A nanobody against a TrmB family regulator

How does a small protein hold on to a helical surface where leucines and isoleucines lie right beside charged side chains? The greasy groups favor being covered, while the charged ones are costly to take out of water unless they find a partner. That was the problem posed by a site on a TrmB family transcriptional regulator from Acidianus.

The target sequence was: MNQDLTFRYMSLTYQLNEVDYRIFDFLIRSEKEFTPKEIAEKLNLHKLIAMKSLNKLHYIGLAKREKILTGSKGRPSFKYFIKKDETLSKILRDADRFLEEVTKPMKK

The starting nanobody was: QVQLVESGGGLVQVGGSLRLSCVVSGSDISLYTVGWYRQAPGKRREMVADINHRGRTNYAGSVKGRFTISRDNAKKTSYLQMNNVKPEDTGVYYCRLLFILDYWGQGTQVTVSS

A model of the two together, with the target as the first chain:
């Protein structure tokens, strides 16, 4: 399949950089949940870079997260995952909406 | 865990008809373009037909007017109706789901005999 076109579309539509896309691609192919540390290890990334990207994917609605009970720390810890059909449905709806918008008269 | 299972292959006489089915489990088929591909011995896998999420179809020139692709999203199934088959239609036929992710079935053999 033409991954270059997929990457370009996702980058423009969701403001994803290469790291974001790598993490997204990894998560959508998996059926598991991962901590930022686990993602960083699997993709050979700095933990803080992975965490920043995972939070971004969550904020824009491409990934979900669940709180982990970690004990004494004040900040919550999270594991991240993608519900495949939900995320694909969002991407499809966003693409269909874009198509509808481009068929409208241009505004002055 | 997405699985695609093709069925309906077999032996068919030149000029005859055959209907292939692809049943999908583990995902919502309505999200995907569904494709049918074929591979003859010693040749590369080639596209035969596809149908996108809106129902728009495309066909390889070699099968236009003879083959029809359809989908039944409620049954999670795609069909390839093969009419007026020719010897060159012989091969393994594969179902494919495509949208971001790319899934293939294991294939079903179609053999066209004289």
């Amino acid at each position: 399949m033409n991954q270059d076109l997929t990457f370009r579309y996702m980058s423009l539509t969701y403001q994803l950089n290469e790291v974001d896309y790598r993490i997204f691609d990894f998560l959508i192919r998996s059926e598991k949940e991962f901590t930022p540390k686990e993602i960083a290890e699997k993709l050979n990334l700095h933990k803080l870079i992975a965490m920043k990207s995972l939070n971004k994917l969550h904020y824009i609605g491409l990934a979900k997260r669940e709180k982990i009970l970690t004990g004494s720390k004040g900040r919550p810890s999270f594991k991240y995952f993608i519900k495949k059909d939900e995320t694909l449905s969002k991407i499809l709806r966003d693409a269909d909406r874009f198509l509808e918008e481009v068929t409208k008269p241009m505004k002055k | 865990q997405v699985q695609l299972v093709e069925s309906g292959g077999g032996l068919v006489q030149v000029g005859g008809s055959l209907r292939l089915s692809c049943v999908v489990s583990g995902s919502d088929i309505s999200l995907y373009t569904v494709g049918w591909y074929r591979q003859a011995p010693g040749k590369r896998r080639e596209m035969v037909a596809d149908i996108n999420h809106r129902g728009r179809t495309n066909y390889a020139g070699s099968v236009k007017g003879r083959f029809t692709i359809s989908r039944d999203n409620a049954k999670k199934t795609s069909y390839l109706q093969m009419n007026n088959v020719k010897p060159e239609d012989t091969g393994v036929y594969y179902c494919r789901l495509l949208f971001i992710l790319d899934y293939w079935g294991q294939g079903t053999q179609v053999t066209v005999s004289s």

Everything you will see is computational: the structures were modelled, and a calculated assessment of the interface, with no assay behind it, decided each outcome. Residues are numbered sequentially along each chain, without an antibody numbering scheme.

In the starting model, the binder's CDR1 hydrogen-bonded to target Asp85 through Ser27 and the backbone of Asp28, while its Leu31 and Tyr32 met target Leu88. From CDR2, His53 and Arg54 reached target Asp96. From CDR3, Phe99 and Ile100 also lay against Leu88, and Leu101 rested on target Ile28, Arg29 and Lys84. A script chose mutations in the binder, and each mutant was compared with the parent, meaning the best design up to that point.

We begin with Tyr32Val + Phe99Gln, in CDR1 and CDR3, which gave a large predicted loss. Tyr32 had touched target Leu88, and Phe99 had covered Leu88, Ile91 and Leu92. The mutant could not be placed reliably on the target. Trading two rings for a short branch and a polar amide probably left that greasy patch poorly covered.

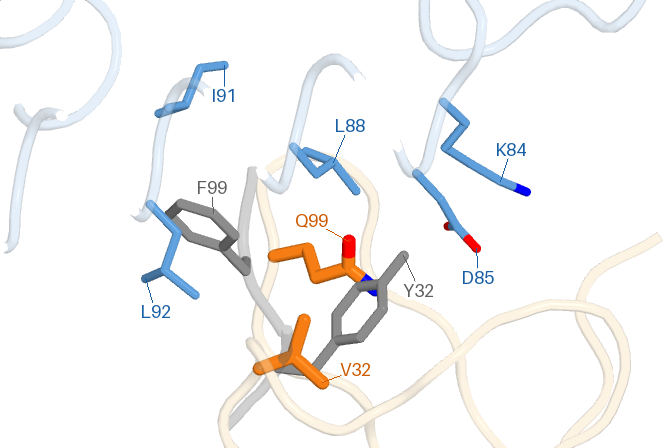
Tyr32Val + Phe99Gln laid onto the parent's pose near target Leu88, Ile91 and Leu92, with old side chains gray, new ones orange and target residues blue. Each close-up shows one of several predicted models, with close polar atoms joined by dashes; the text follows the consensus of the predictions, so the two can differ.

Leu31Phe + Tyr32Asn, both in CDR1, was predicted to bind far worse. Leu31 had fitted against target Asp85, Leu88 and Ser89, with Tyr32 alongside on Leu88. No dependable pose emerged. Phenylalanine may have been too bulky, or asparagine too small and polar to sit on a leucine.

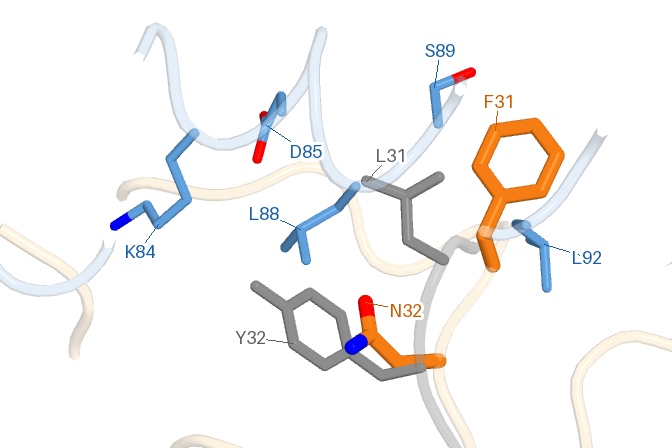
Leu31Phe + Tyr32Asn laid onto the parent's pose near target Asp85, Leu88 and Ser89.

Gly26Leu in CDR1 came with Leu101Tyr in CDR3, and Gly26Leu + Leu101Tyr underperformed badly in silico. Gly26 had only grazed target Lys84, whereas Leu101 had nestled against Ile28, Arg29 and Lys84. Both positions grew, and the binding mode became uncertain, so crowding at either was plausible.

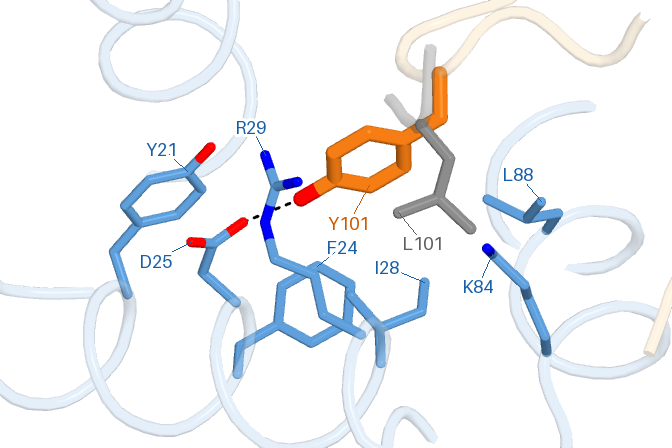
Leu101Tyr with target Phe24, Ile28, Arg29 and Lys84.

Gly26Tyr + Leu98Phe, in CDR1 and CDR3, was predicted to diminish binding. Neither new ring made steady contact with the target. Notice what happened nearby, though: binder Ser27 and Asp28 lost their hydrogen bonds to target Asp85, and Leu31 gave up Asp85 while picking up Leu92. CDR1 seemed to have shifted, perhaps because it had relied on the flexible backbone of glycine.

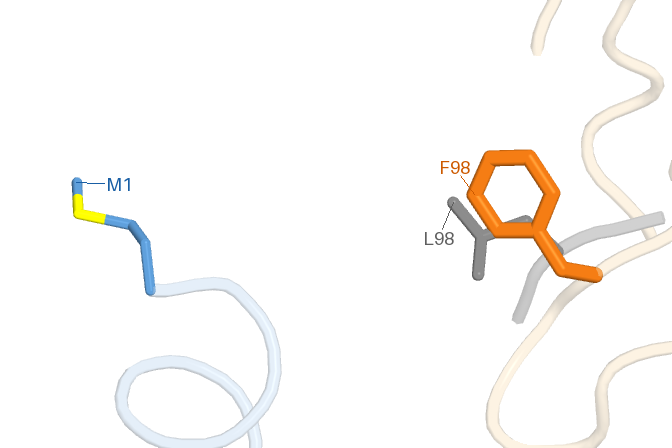
Leu98Phe with target Met1.

The CDR1 pair Ile29Leu + Tyr32Phe produced a predicted gain and became the parent. Position 29 had no stable target contact before or after, and Phe32 lay on target Leu88 as tyrosine had, so that contact did not need the hydroxyl. Binder Ser27 added a hydrogen bond to target Lys84. The loop may have settled differently, but neither mutation could be credited alone.

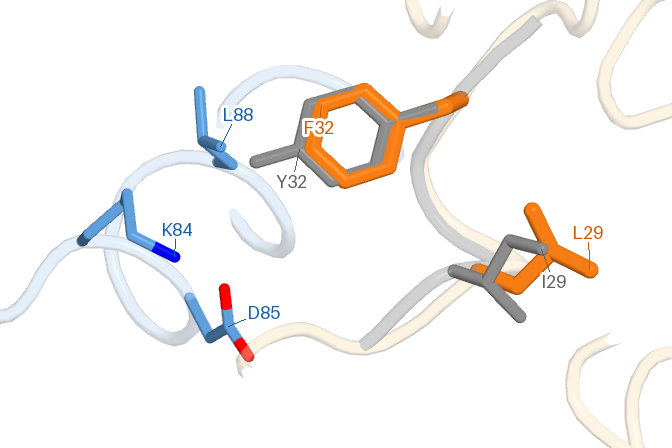
Ile29Leu + Tyr32Phe with target Lys84, Asp85 and Leu88.

With Gly26Ala + Leu101Tyr, the predicted loss was large. The light touch of Gly26 on target Lys84 and the packing of Leu101 on Ile28, Arg29 and Lys84 gave way to an unresolved pose. Since alanine adds only a methyl group, suspicion fell on the tyrosine, although even a methyl restricts the backbone.

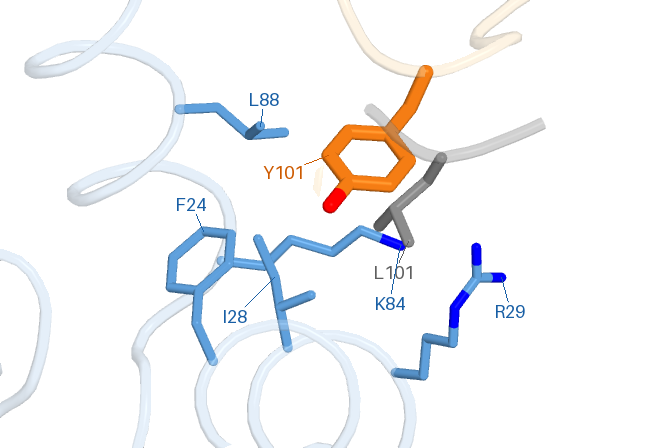
Leu101Tyr with target Phe24, Ile28, Arg29 and Lys84.

Gly26Glu + Leu31Ile, within CDR1, was predicted to bind much worse. Glu26 merely brushed target Lys84, as glycine had, and the opposite charges formed no salt bridge. Ile31 kept Leu88 but exchanged Asp85 and Ser89 for Leu92. Isoleucine branches closer to the backbone than leucine, so it may have been just as greasy and yet a poorer shape.

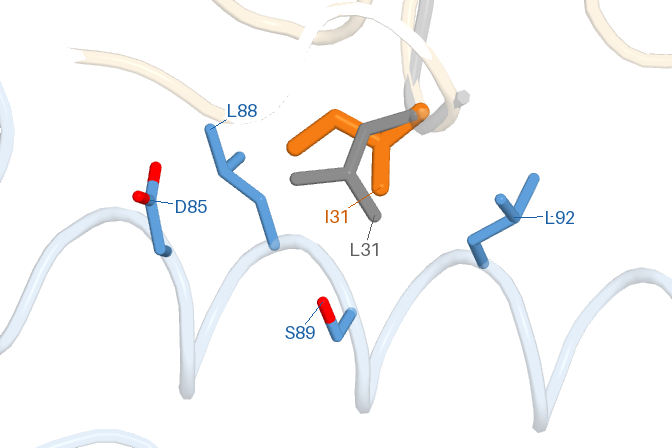
Leu31Ile with target Asp85, Leu88, Ser89 and Leu92.

In CDR3, Phe99Ile + Leu101Met was predicted to diminish binding sharply. Phe99 had spanned target Leu88, Ile91 and Leu92, and Leu101 had lain on Ile28, Arg29 and Lys84, but the mutant had no convincing placement. Both replacements were nonpolar, which suggested that the breadth of the ring, the branching of the leucine, or both, mattered.

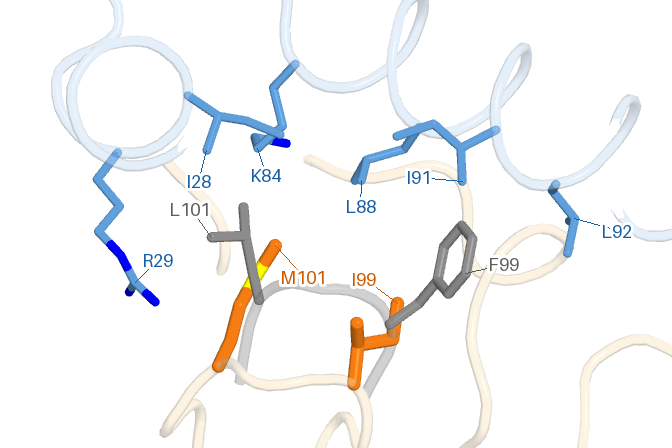
Phe99Ile + Leu101Met laid onto the parent's pose near target Ile28, Arg29, Leu88, Ile91 and Leu92.

Back in CDR1, Leu31Arg + Phe32Leu brought a large predicted loss. Both original residues had leaned on target Leu88, and the model now found no reliable arrangement. Arginine might in principle have paired with target Asp85, but it also put a charge beside a greasy surface, just as position 32 lost its ring.

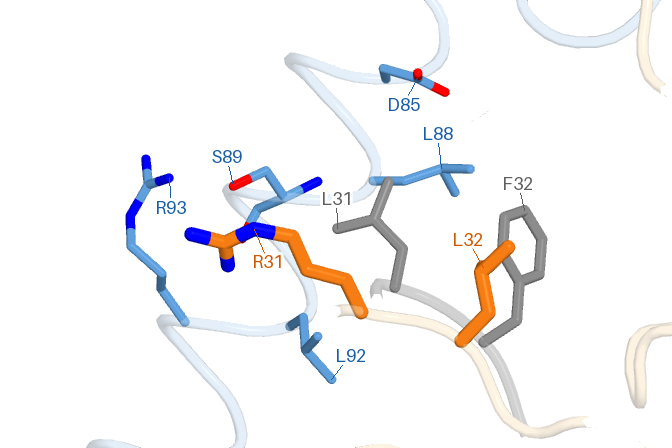
Leu31Arg + Phe32Leu laid onto the parent's pose near target Asp85, Leu88 and Leu92.

Phe32Tyr + Leu98Lys, in CDR1 and CDR3, outperformed the parent in silico and replaced it. The restored tyrosine met target Leu88 just as phenylalanine had, and Lys98, like the leucine before it, made no lasting target contact. These contacts did not explain the gain. The parent now differed from the start by Ile29Leu + Leu98Lys.

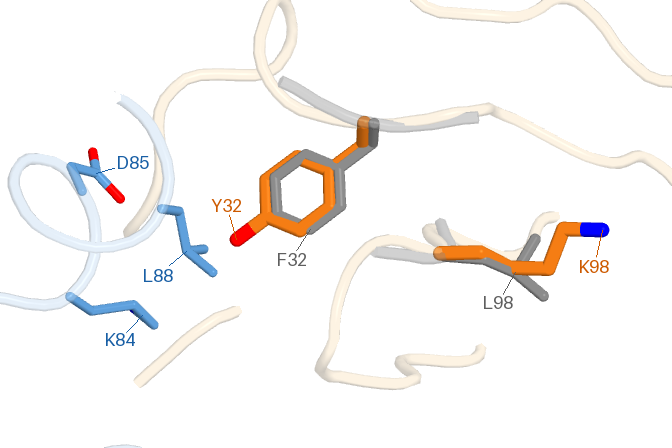
Phe32Tyr + Leu98Lys with target Lys84, Asp85 and Leu88.

Leu31Ser + Leu101Arg, again spanning CDR1 and CDR3, was predicted to bind far worse, and its pose was undetermined. Serine presumably covered little of the surface that Leu31 had occupied on target Asp85, Leu88 and Ser89. Arginine at 101 brought a positive charge to a spot flanked by target Arg29 and Lys84, where it was likely to be repelled.

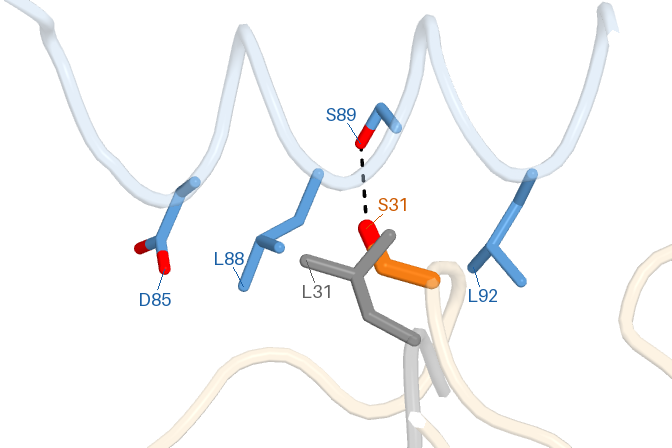
Leu31Ser with target Asp85, Leu88, Ser89 and Leu92.

Ser27Thr + Leu101Ile, in the same two loops, underperformed in silico. Thr27 preserved the hydrogen bond to target Asp85. Ile101 still touched target Ile28 and Lys84 but no longer Arg29, and a hydrogen bond that the parent made from the backbone of Gly26 to Lys84 disappeared. Moving the branch point may have shortened the reach of residue 101.

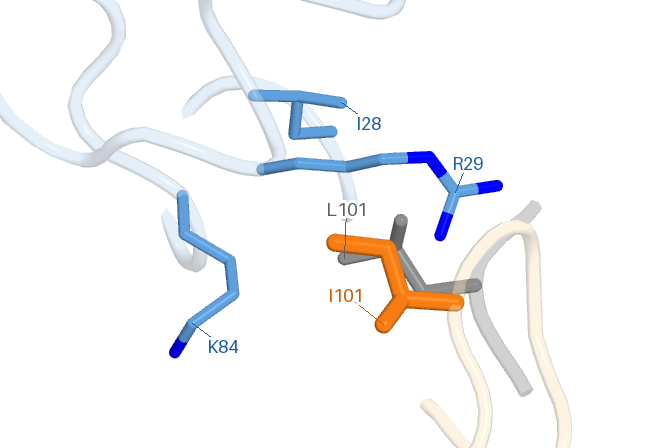
Leu101Ile with target Ile28, Arg29 and Lys84.

For Ser27Asn + His53Asn, in CDR1 and CDR2, the predicted loss was large. Ser27 had hydrogen-bonded to target Asp85, while His53 had both rested on Leu92 and hydrogen-bonded to Asp96. No trustworthy pose remained. Asparagine can donate hydrogen bonds too, but its geometry differs from serine's and it lacks histidine's ring.

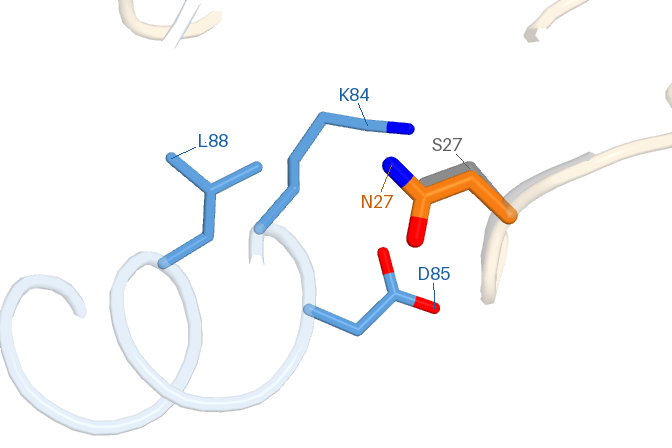
Ser27Asn laid onto the parent's pose near target Lys84, Asp85 and Leu88.

Asp28Ile + Tyr32Phe, in CDR1, underperformed by a wide margin in silico. Asp28 had bonded to target Asp85 through its backbone, and Tyr32 had sat on Leu88, but the mutant could not be positioned with confidence. Phe32 had been tolerated in an earlier parent, so the isoleucine was the likelier cause, perhaps by disturbing the loop's shape.

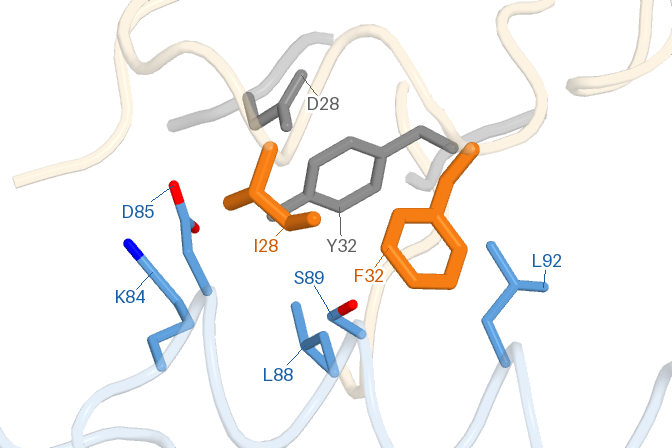
Asp28Ile + Tyr32Phe laid onto the parent's pose near target Lys84, Asp85 and Leu88.

Tyr32Glu + Arg54Ile, in CDR1 and CDR2, was predicted to diminish binding greatly and left the pose in doubt. In this parent, Arg54 only skimmed target Asp96 and Leu99, so it had little direct contact to lose. Placing a carboxylate where Tyr32 had covered Leu88 looked more damaging, although losing a positive charge near Asp96 could have contributed.

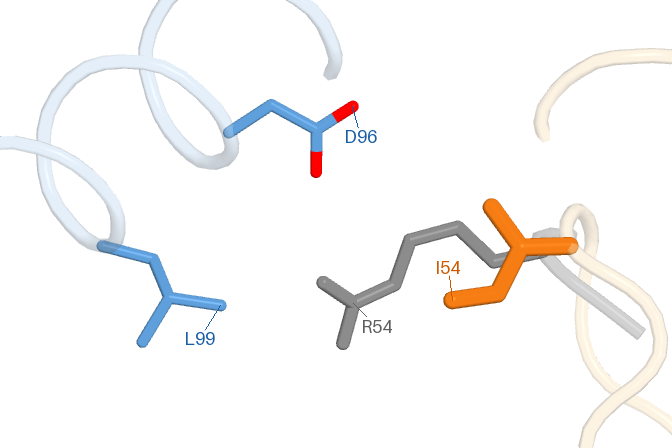
Arg54Ile laid onto the parent's pose near target Asp96 and Leu99.

Asp28Ile + His53Phe, in CDR1 and CDR2, was predicted to bind much worse. The new isoleucine packed against target Asp85 without the backbone hydrogen bond. Phe53 kept Leu92 but, having no donor in its ring, lost the hydrogen bond to Asp96. Binder Gly26 also let go of target Lys84. Binder Ile100 gained contact with target Ile28, yet extra packing apparently did not repay the polar losses.

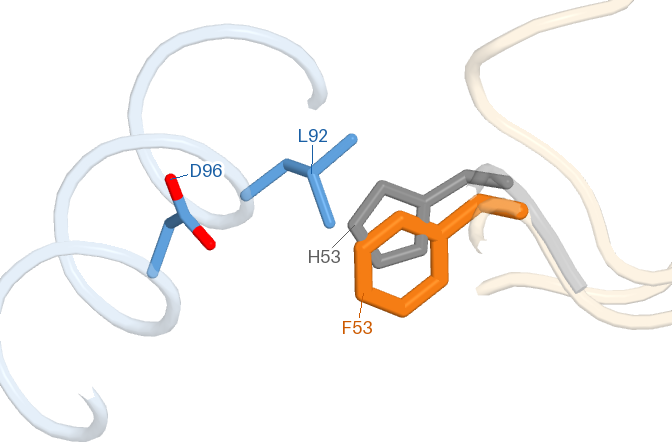
His53Phe with target Leu92 and Asp96.

Tyr32Arg + Leu101Tyr, in CDR1 and CDR3, showed a large predicted loss, with no well-defined complex. A charge replaced the ring on target Leu88, and a bulky ring replaced the leucine on Ile28, Arg29 and Lys84. Every mutant carrying Tyr101 had now fared this way, consistent with limited room there, though it was never tested alone.

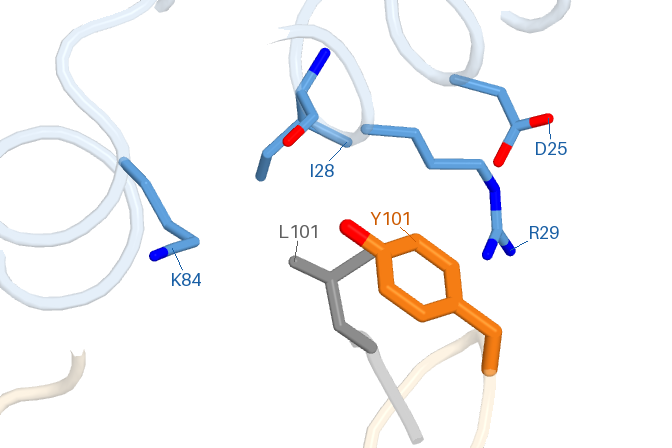
Leu101Tyr laid onto the parent's pose near target Asp25, Ile28, Arg29 and Lys84.

Asp28Pro + Asp102Glu, in CDR1 and CDR3, was predicted to boost binding and became the parent. Proline, which has no backbone NH, packed on target Asp85 in place of the hydrogen bond, and the bond from binder Gly26 to target Lys84 was lost as well. Position 102 had no steady target contact in either form. Both bonds were therefore dispensable here. Isoleucine had also removed the negative charge beside Asp85 without any gain, so proline may have helped by stiffening the loop, though an indirect effect of Glu102 remained possible.

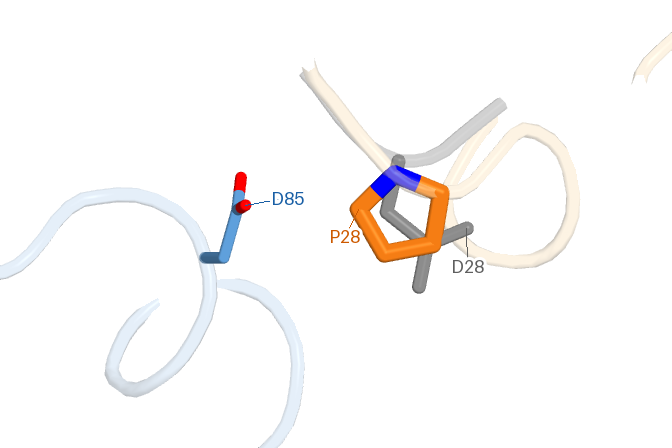
Asp28Pro with target Asp85.

Arg54Gly + Leu101Gly, in CDR2 and CDR3, underperformed severely in silico. In this parent, Arg54 formed salt bridges with target Asp96 and Glu100 and lay along Leu99, while Leu101 still sat on Ile28, Arg29 and Lys84. Removing both side chains left no credible pose, presumably because each end of the interface lost support.

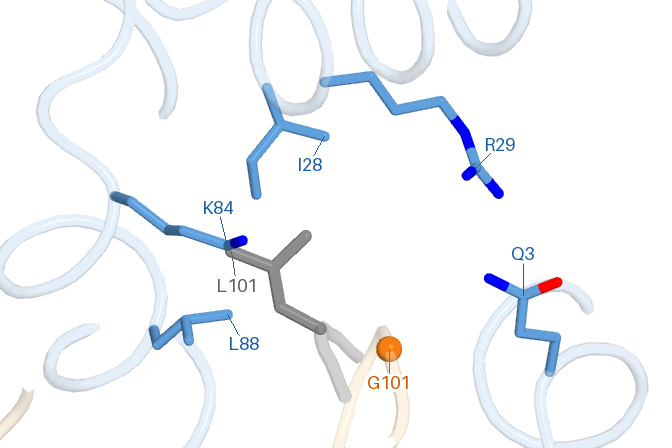
Leu101Gly with target Ile28, Arg29, Lys84 and Leu88.

The best design overall thus carried Asp28Pro + Ile29Leu + Leu98Lys + Asp102Glu. It was predicted to bind far better than the start, with a confidently modelled interface, although Pro28 was the only new residue in steady contact with the target.

Its sequence was: QVQLVESGGGLVQVGGSLRLSCVVSGSPLSLYTVGWYRQAPGKRREMVADINHRGRTNYAGSVKGRFTISRDNAKKTSYLQMNNVKPEDTGVYYCRLKFILEYWGQGTQVTVSS

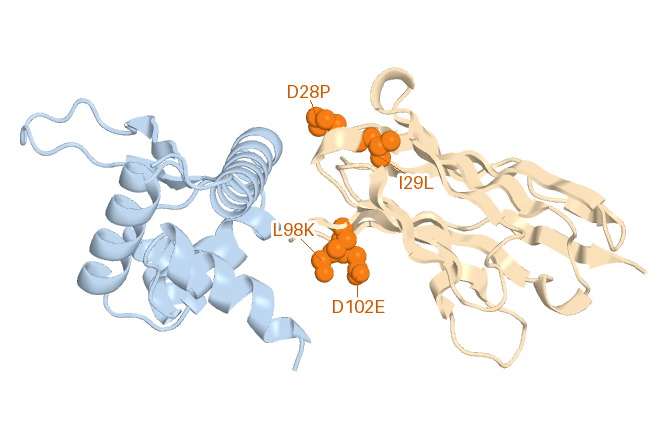
The whole final complex, with the target pale blue, the binder pale orange and the side chains that differ from the start as orange spheres.

So what did this target want? The predictions favored nonpolar cover over target Leu88, Ile91 and Leu92, supplied by leucine at binder position 31, tyrosine or phenylalanine at 32, phenylalanine at 99 and the never-varied isoleucine at 100. They favored leucine at binder 101, against target Ile28, Arg29 and Lys84. Around that core, they favored a small hydroxyl at binder 27 for target Asp85, a ring able to hydrogen-bond at 53 for Leu92 and Asp96, and arginine at 54 for Asp96 and Glu100.

The predictions argued against charged or small polar side chains at binder 31 and 32, against replacing Gly26, and against isoleucine at 28, where proline was accommodated. Even nonpolar substitutes for Leu31, Phe99 and Leu101 appeared only in predicted losses. Because mutations always came in pairs, these remain inferences, but the predictions favored keeping the shapes of those contacting side chains and exploring the loop positions beside them.